User: The target is the CRISPR-associated endoribonuclease Cas2 from Bacillota.

Target sequence: MNRITNNVTLVCYDISNDKLRRKIDNCLKDYGIRLQYSVFLCRIEQTGVERLRRKLANIHSQFEKEYNPRDSLIFVEHIPECQIEFFFDKGIKLSNQEYKIF

Starting antibody Fv, numbered sequentially along each chain: VH: EVQLVESGGGLVQPGGSLRLSCAASGFFDEDYGMSWVRQAPGKGLEWVASINYDGSKTDYADSVKGRFTISADTSKNTAYLQMNSLRAEDTAVYYCARLVIYLLTFDLWGQGTLVTVSS VL: DIQMTQSPSSLSASVGDRVTITCRASQDIYSWLAWYQQKPGKAPKLLIYSASRLQSGVPSRFSGSGSGTDFTLTISSLQPEDFATYYCQQGLNSPLTFGQGTKVEIK

Co-folded model of the target and the binder:
């Protein structure tokens, strides 16, 4: 299995419930690399995006009674990987084990 | 707990053939594949081949293309490596490893099976 | 093909020391990098994936950093069970390639 695509999908979320946020994070760690606290860069093609959607929908359904209408999760698809720029310094914020101030 | 168990290693003459098996003790999510990674005595790790969960995609190192074939039987949770036209430089411990497809990372490894190609 | 070069090839250190191993890729691999530990006679074990994420069950004294071409594995306080060979591996493209390994010996 070579790298599947040259395009990537960003998954960005703002989730108030800590348990739900942790489950979303654990799901996303198998699909990509973390760029920021609630931003993942995922190397997934169309079928991979659909599988991830189903997994995230199932996780969200487990928290239906704790739904917060301000919660959000968005997919930004079809981004050429070569168009991603690490503006400040390559890898410093995500590759460092320390807390980062944003 | 999922485990991977390799079998089928042994001594074979140059030009010979051997078939390795890798049995998984549990079911994998379709986001996983299976790979073979080998290690020659006293040397480092070398990726050999990978297959996705349903067998529809395969990939090979240049050193083995045309000689080795990776396959899978999903009903048995088993991957195979058919090795033909074996050479002395194919002597190694062969590990099967679970591939996390979107990361191209090996998160679970078998214990390895030794293949010796010698006259 | 993406070549992965580790440094040093071997090192000796005492229990409690901070150990640092580096890995350099021949091209930008972003954060698609994994670290493995292999003890003599055993299969490799995944330690770190995506450059800095700790695999479940791996002690917190292990950490990874870097992106692009330069990566570091750190053992903050070396333990006797950390005697092993460590490999980096790029996960950007086939062929999937490993560094040549770094042997860590305990004094």

Advisor: Every structure and binding outcome here comes from prediction, and nothing has been measured.

User: What does heavy-chain K57S do?

Advisor: It underperforms the starting design in silico. The lysine, in CDR-H2, only grazes target M1 and I4, yet with serine the complex cannot be modelled confidently. Such faint contacts do not explain the loss.

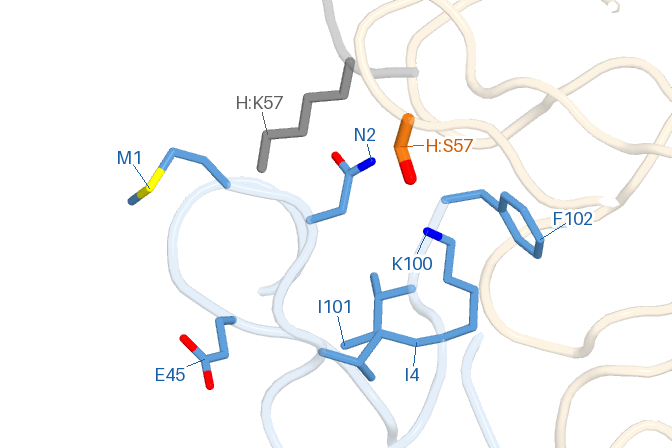
Heavy-chain K57S, with the old side chain gray, the new one orange, and target residues including M1 and I4 blue. Here and below, any dashes link polar atoms that lie close in one sampled model; the text counts only contacts that most of the models share.

User: What about heavy-chain S50D with light-chain R53D?

Advisor: This pair is predicted to boost binding and becomes the current lead. In CDR-L2, light-chain R53 pairs with target D25 but lies near the like-charged target R34. Aspartate instead forms a salt bridge with target K29. The pose shifts, and heavy-chain position 50 trades packing on target M1 for a salt bridge with target K100 and packing on F102. Heavy-chain N52 and K57 also reach that phenylalanine, while heavy-chain D59 pairs with target K100. Better charge matching may help, but neither substitution can be credited alone.

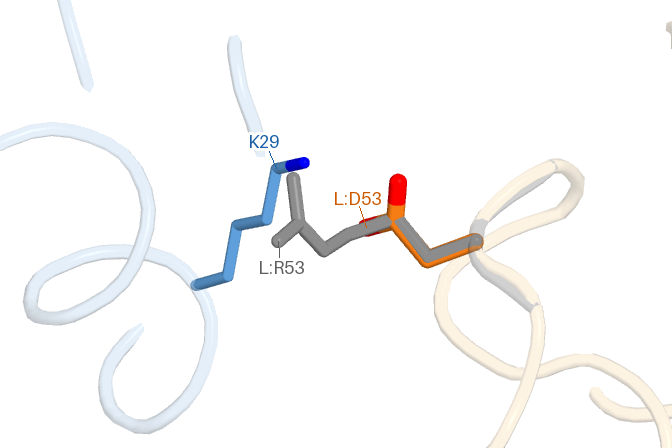
Light-chain R53D beside target K29, with the old binder laid onto the new pose.

User: And heavy-chain L104P with light-chain W32F and D53Y?

Advisor: The variant is expected to reduce affinity relative to the current lead. Proline in CDR-H3 loosens the leucine's packing on target K100. Light-chain F32 still rests on target I33 and R43, while light-chain Y53 exchanges the salt bridge to target K29 for a hydrogen bond to R34. The lost charge pair or a more constrained loop could be responsible.

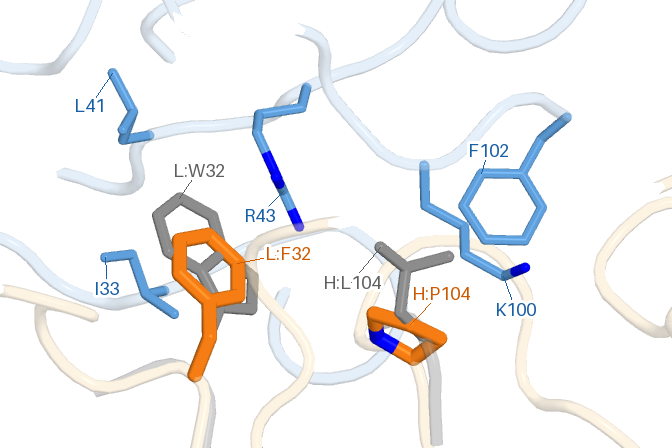
Light-chain W32F and heavy-chain L104P, with target I33, R43 and K100.

User: What if heavy-chain D50E lengthens that acid?

Advisor: Predicted binding is essentially unchanged, so the current lead stays. Glutamate finds no stable partner, and CDR-H2 loses its contacts with target K100 and F102. In the shifted pose, heavy-chain L103 gains a backbone hydrogen bond to target R43, and light-chain W32 bonds to target E81. These may compensate, suggesting that the grip on the target's tail is dispensable.

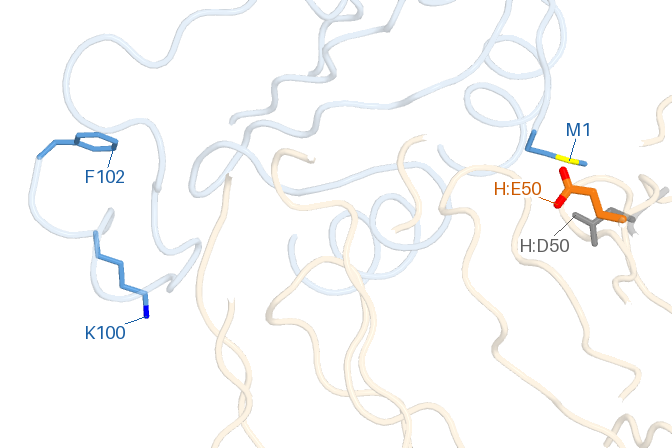
Heavy-chain D50E, with target M1, K100 and F102.

User: How do heavy-chain D50S and K57T fare with light-chain D53R?

Advisor: They match the current lead in silico without replacing it. The two reversions remove salt bridges to target K100 and K29, and light-chain R53 again pairs with target D25, close to R34. Heavy-chain T57 keeps the packing on target F102 and adds a hydrogen bond to R3, while light-chain Y49 bonds to target K29. The new bonds may offset the losses, so the two aspartates do not appear essential.

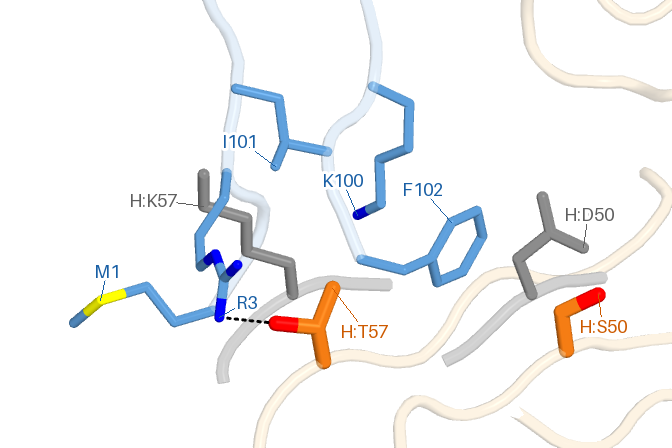
Heavy-chain K57T and D50S, with target R3, K100 and F102.

User: What happens with heavy-chain N52Y plus light-chain S31Y and G91W?

Advisor: Together they are predicted to diminish binding. Light-chain Y31 adds target F86 to the serine's contact with I33, and light-chain W91 retains the backbone hydrogen bond to target R43. However, heavy-chain Y52 leaves target F102 and merely brushes R3, and neighboring CDR-H2 contacts disappear. Three bulky rings may be hard to accommodate, though their individual effects are unknown.

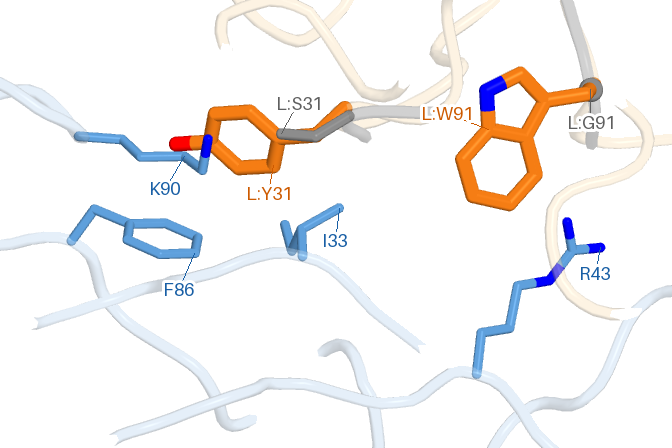
Light-chain S31Y and G91W near target I33, R43 and F86, with the old binder laid onto the new pose.

User: And heavy-chain K57W with light-chain W32Y?

Advisor: This variant underperforms badly in silico. In the current lead, heavy-chain K57 lies against target F102, and light-chain W32 covers target I33 and R43. No reliable pose emerges after the substitutions, so new contacts cannot be read. Losing the broad tryptophan ring in CDR-L1 could matter, as could the added bulk in CDR-H2.

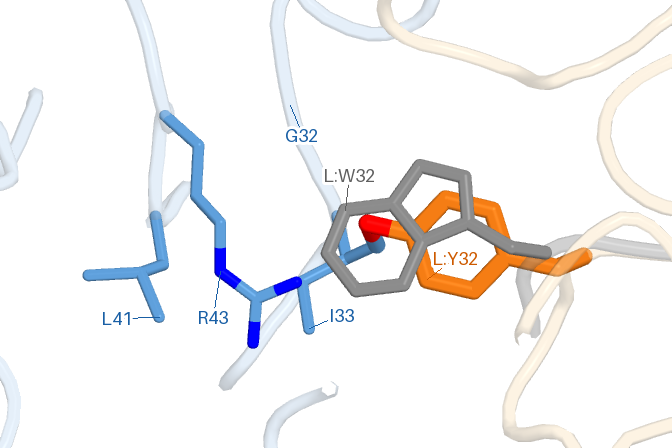
Light-chain W32Y, with target G32, I33, L41 and R43.

User: What about heavy-chain D31W and N52Y with light-chain S94W?

Advisor: They are expected to reduce affinity sharply. Heavy-chain D31, in CDR-H1, forms salt bridges with target R51 and K55 and a hydrogen bond with target Y31. Heavy-chain N52 packs against target F102, and light-chain S94 skims target K100. The variant has no dependable pose. Tryptophan cannot replace the aspartate's charge pairs, a plausible cause that is not isolated here.

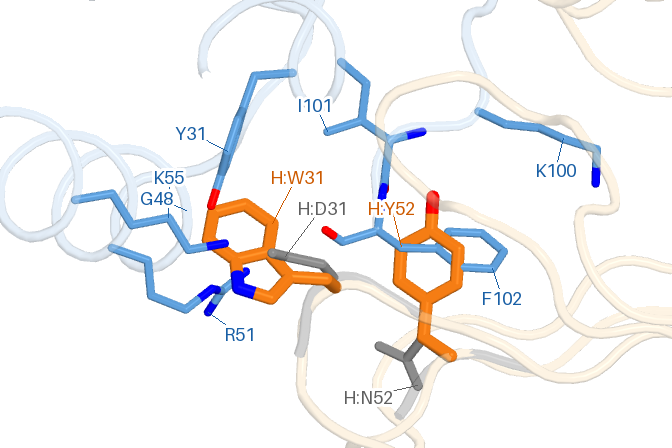
Heavy-chain D31W and N52Y near target Y31, R51, K55 and F102, with the variant laid onto the earlier pose.

User: Does heavy-chain N52L alone make a difference?

Advisor: Expected affinity holds about level, and the current lead is kept. Leucine settles against target M1 where asparagine touches F102, and heavy-chain D59 gains a hydrogen bond to target N2. One nonpolar partner seems to serve about as well as the other.

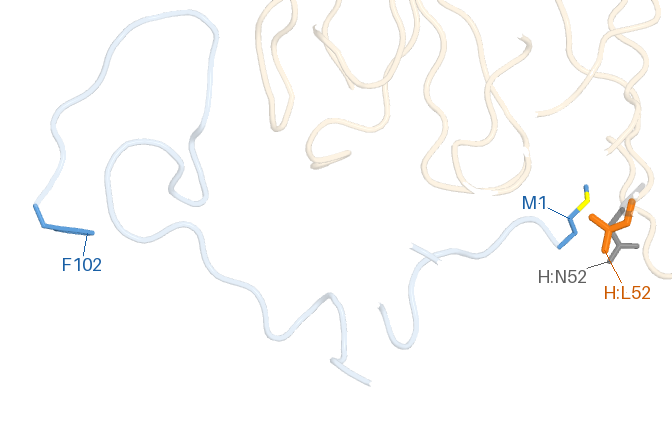
Heavy-chain N52L, with target M1 and F102.

User: What comes of heavy-chain D31W and D59E with light-chain D53Y?

Advisor: The combination is predicted to diminish binding greatly. All three aspartates form salt bridges in the current lead: heavy-chain D31 with target R51 and K55, heavy-chain D59 with target K100, and light-chain D53 with target K29. Two of those charges vanish, the third sits on a longer side chain, and no trustworthy pose results. Both variants containing D31W fare very poorly, which casts suspicion on it without proving it responsible.

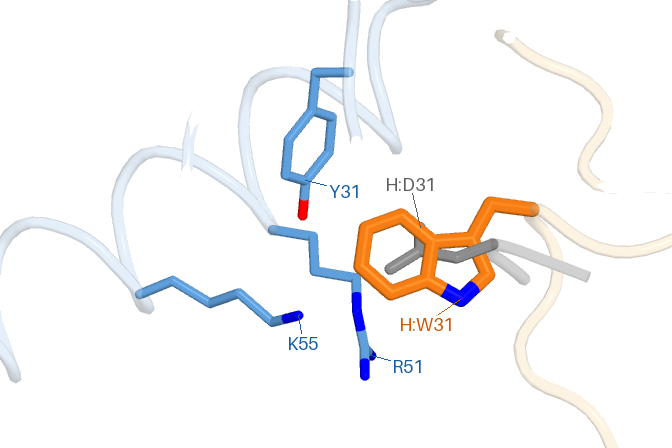
Heavy-chain D31W, with target Y31, R51 and K55.

User: What does light-chain Y30K do?

Advisor: It outperforms the current lead in silico and takes its place. The CDR-L1 tyrosine rests on target F86 and L94. Lysine lies along target I33, L41, I84 and F86 and hydrogen-bonds to the backbone of target E81 and I84. Its flexible hydrocarbon stem likely suits this nonpolar patch, while its amine can reach backbone carbonyls. The pose also shifts: heavy-chain D50 moves from target K100 to M1, and heavy-chain D31 loses target Y31.

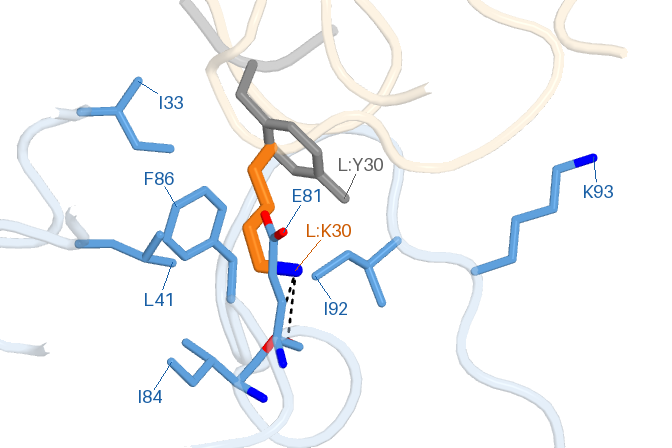
Light-chain Y30K, with target I33, L41, E81, I84 and F86.

User: How about heavy-chain Y102A with light-chain G91E and N93S?

Advisor: A large drop in affinity is expected. Heavy-chain Y102 packs against target Y31, R43 and I44, and both it and light-chain G91 make backbone hydrogen bonds to target R43. Light-chain N93 has no lasting contact. The variant cannot be placed confidently. Removing the ring may strip away central packing, and glutamate may crowd the glycine's position in CDR-L3.

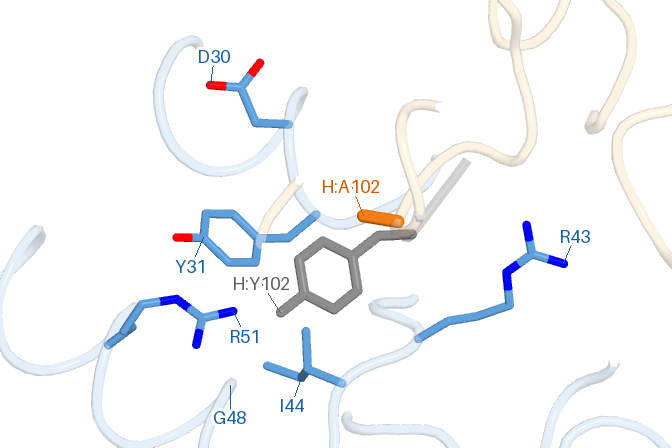
Heavy-chain Y102A near target Y31, R43 and I44, with the variant laid onto the earlier pose.

User: And light-chain S31F by itself?

Advisor: It underperforms the current lead by a wide margin in silico. Phenylalanine keeps the serine's contact with target I33 and adds I92, but the pose moves. Despite some new contacts elsewhere, light-chain K30 loses target I33 and L41, and heavy-chain Y102 no longer packs against target R43. The ring seems to displace more useful neighbors, consistent with the poorer variant containing S31Y.

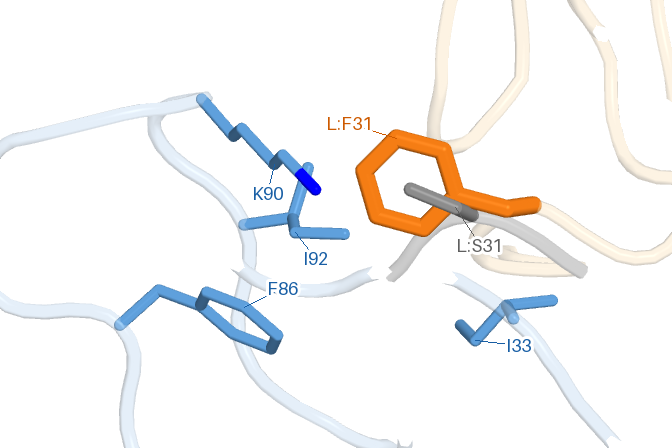
Light-chain S31F, with target I33, F86 and I92.

User: What about heavy-chain L103F with light-chain N93R?

Advisor: These substitutions are predicted to diminish binding. Heavy-chain L103 sits on target G32 and makes a backbone hydrogen bond to R43. Phenylalanine spreads across target D30, G32 and I33 but loses that bond, and the shifted pose gives up heavy-chain contacts with target M1. Light-chain position 93 has no stable partner either way. The lost bond may outweigh the wider packing, although the arginine could also contribute.

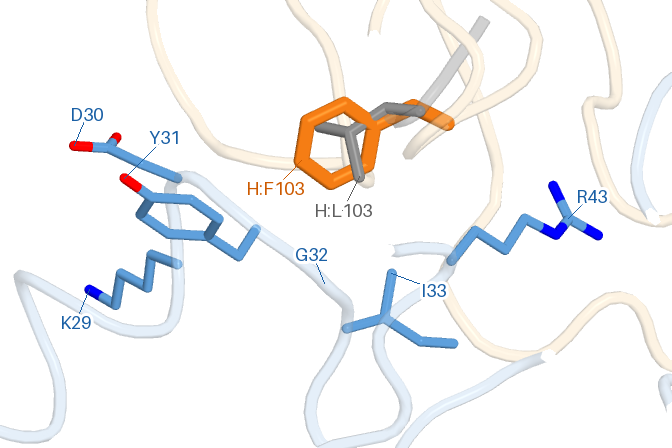
Heavy-chain L103F, with target D30, G32, I33 and R43.

User: How do heavy-chain D50S and T105N do with light-chain L92A?

Advisor: They are expected to enhance affinity, making this variant the current lead. Heavy-chain position 50 and light-chain S94 both let go of target M1. Heavy-chain position 105 has no persistent target contact before or after. Light-chain A92 preserves the leucine's backbone hydrogen bond to target R43, which needs no long side chain. The contacts do not explain the gain or single out a substitution.

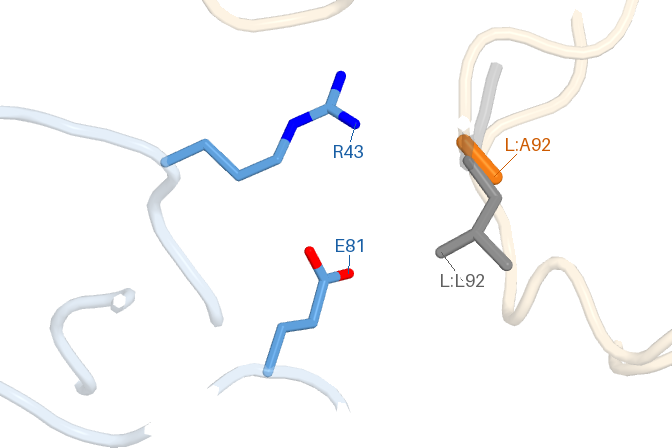
Light-chain L92A, with target R43 and E81.

User: Which design is best overall, and what does this target want?

Advisor: That last variant is best, far outperforming the start in silico, with a moderately confident interface. It carries heavy-chain T105N and light-chain Y30K, R53D and L92A, with heavy-chain position 50 back to serine.

Final sequence: VH: EVQLVESGGGLVQPGGSLRLSCAASGFFDEDYGMSWVRQAPGKGLEWVASINYDGSKTDYADSVKGRFTISADTSKNTAYLQMNSLRAEDTAVYYCARLVIYLLNFDLWGQGTLVTVSS VL: DIQMTQSPSSLSASVGDRVTITCRASQDIKSWLAWYQQKPGKAPKLLIYSASDLQSGVPSRFSGSGSGTDFTLTISSLQPEDFATYYCQQGANSPLTFGQGTKVEIK

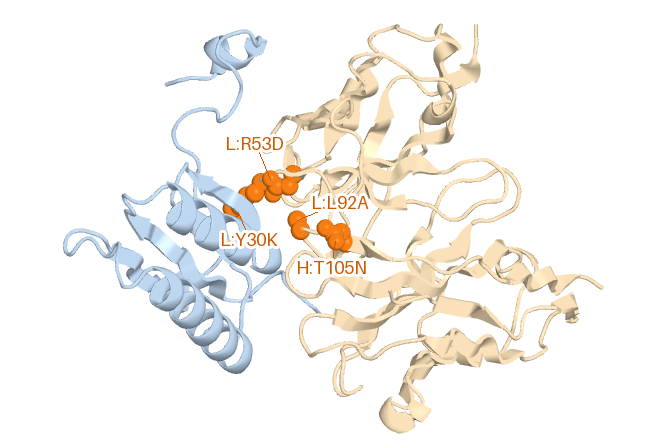
The final complex, with the target pale blue, the binder pale orange, and side chains that differ from the start as orange spheres.

The predictions favor surrounding target R43 with backbone hydrogen bonds from heavy-chain Y102 and L103 and light-chain G91 and A92. The accompanying side chains are an aromatic at heavy-chain 102 against target Y31 and I44, leucines at heavy-chain 103 and 104, and small residues at light-chain 91 and 92.

On the target's nonpolar patch of I33, L41, I84 and F86, they favor lysine at light-chain 30, the clearest single gain, beside a small residue at 31 and tryptophan at 32. Acids at heavy-chain 30 and 31 complement target R51 and K55. Light-chain D53 suits target K29, though it appears replaceable, as do contacts with the target's termini.

The predictions argue against a bulky ring at light-chain 31 and serine at heavy-chain 57. On evidence from combined substitutions only, they also discourage removing the charge of heavy-chain D31, the ring of heavy-chain Y102, or the backbone bonds to target R43.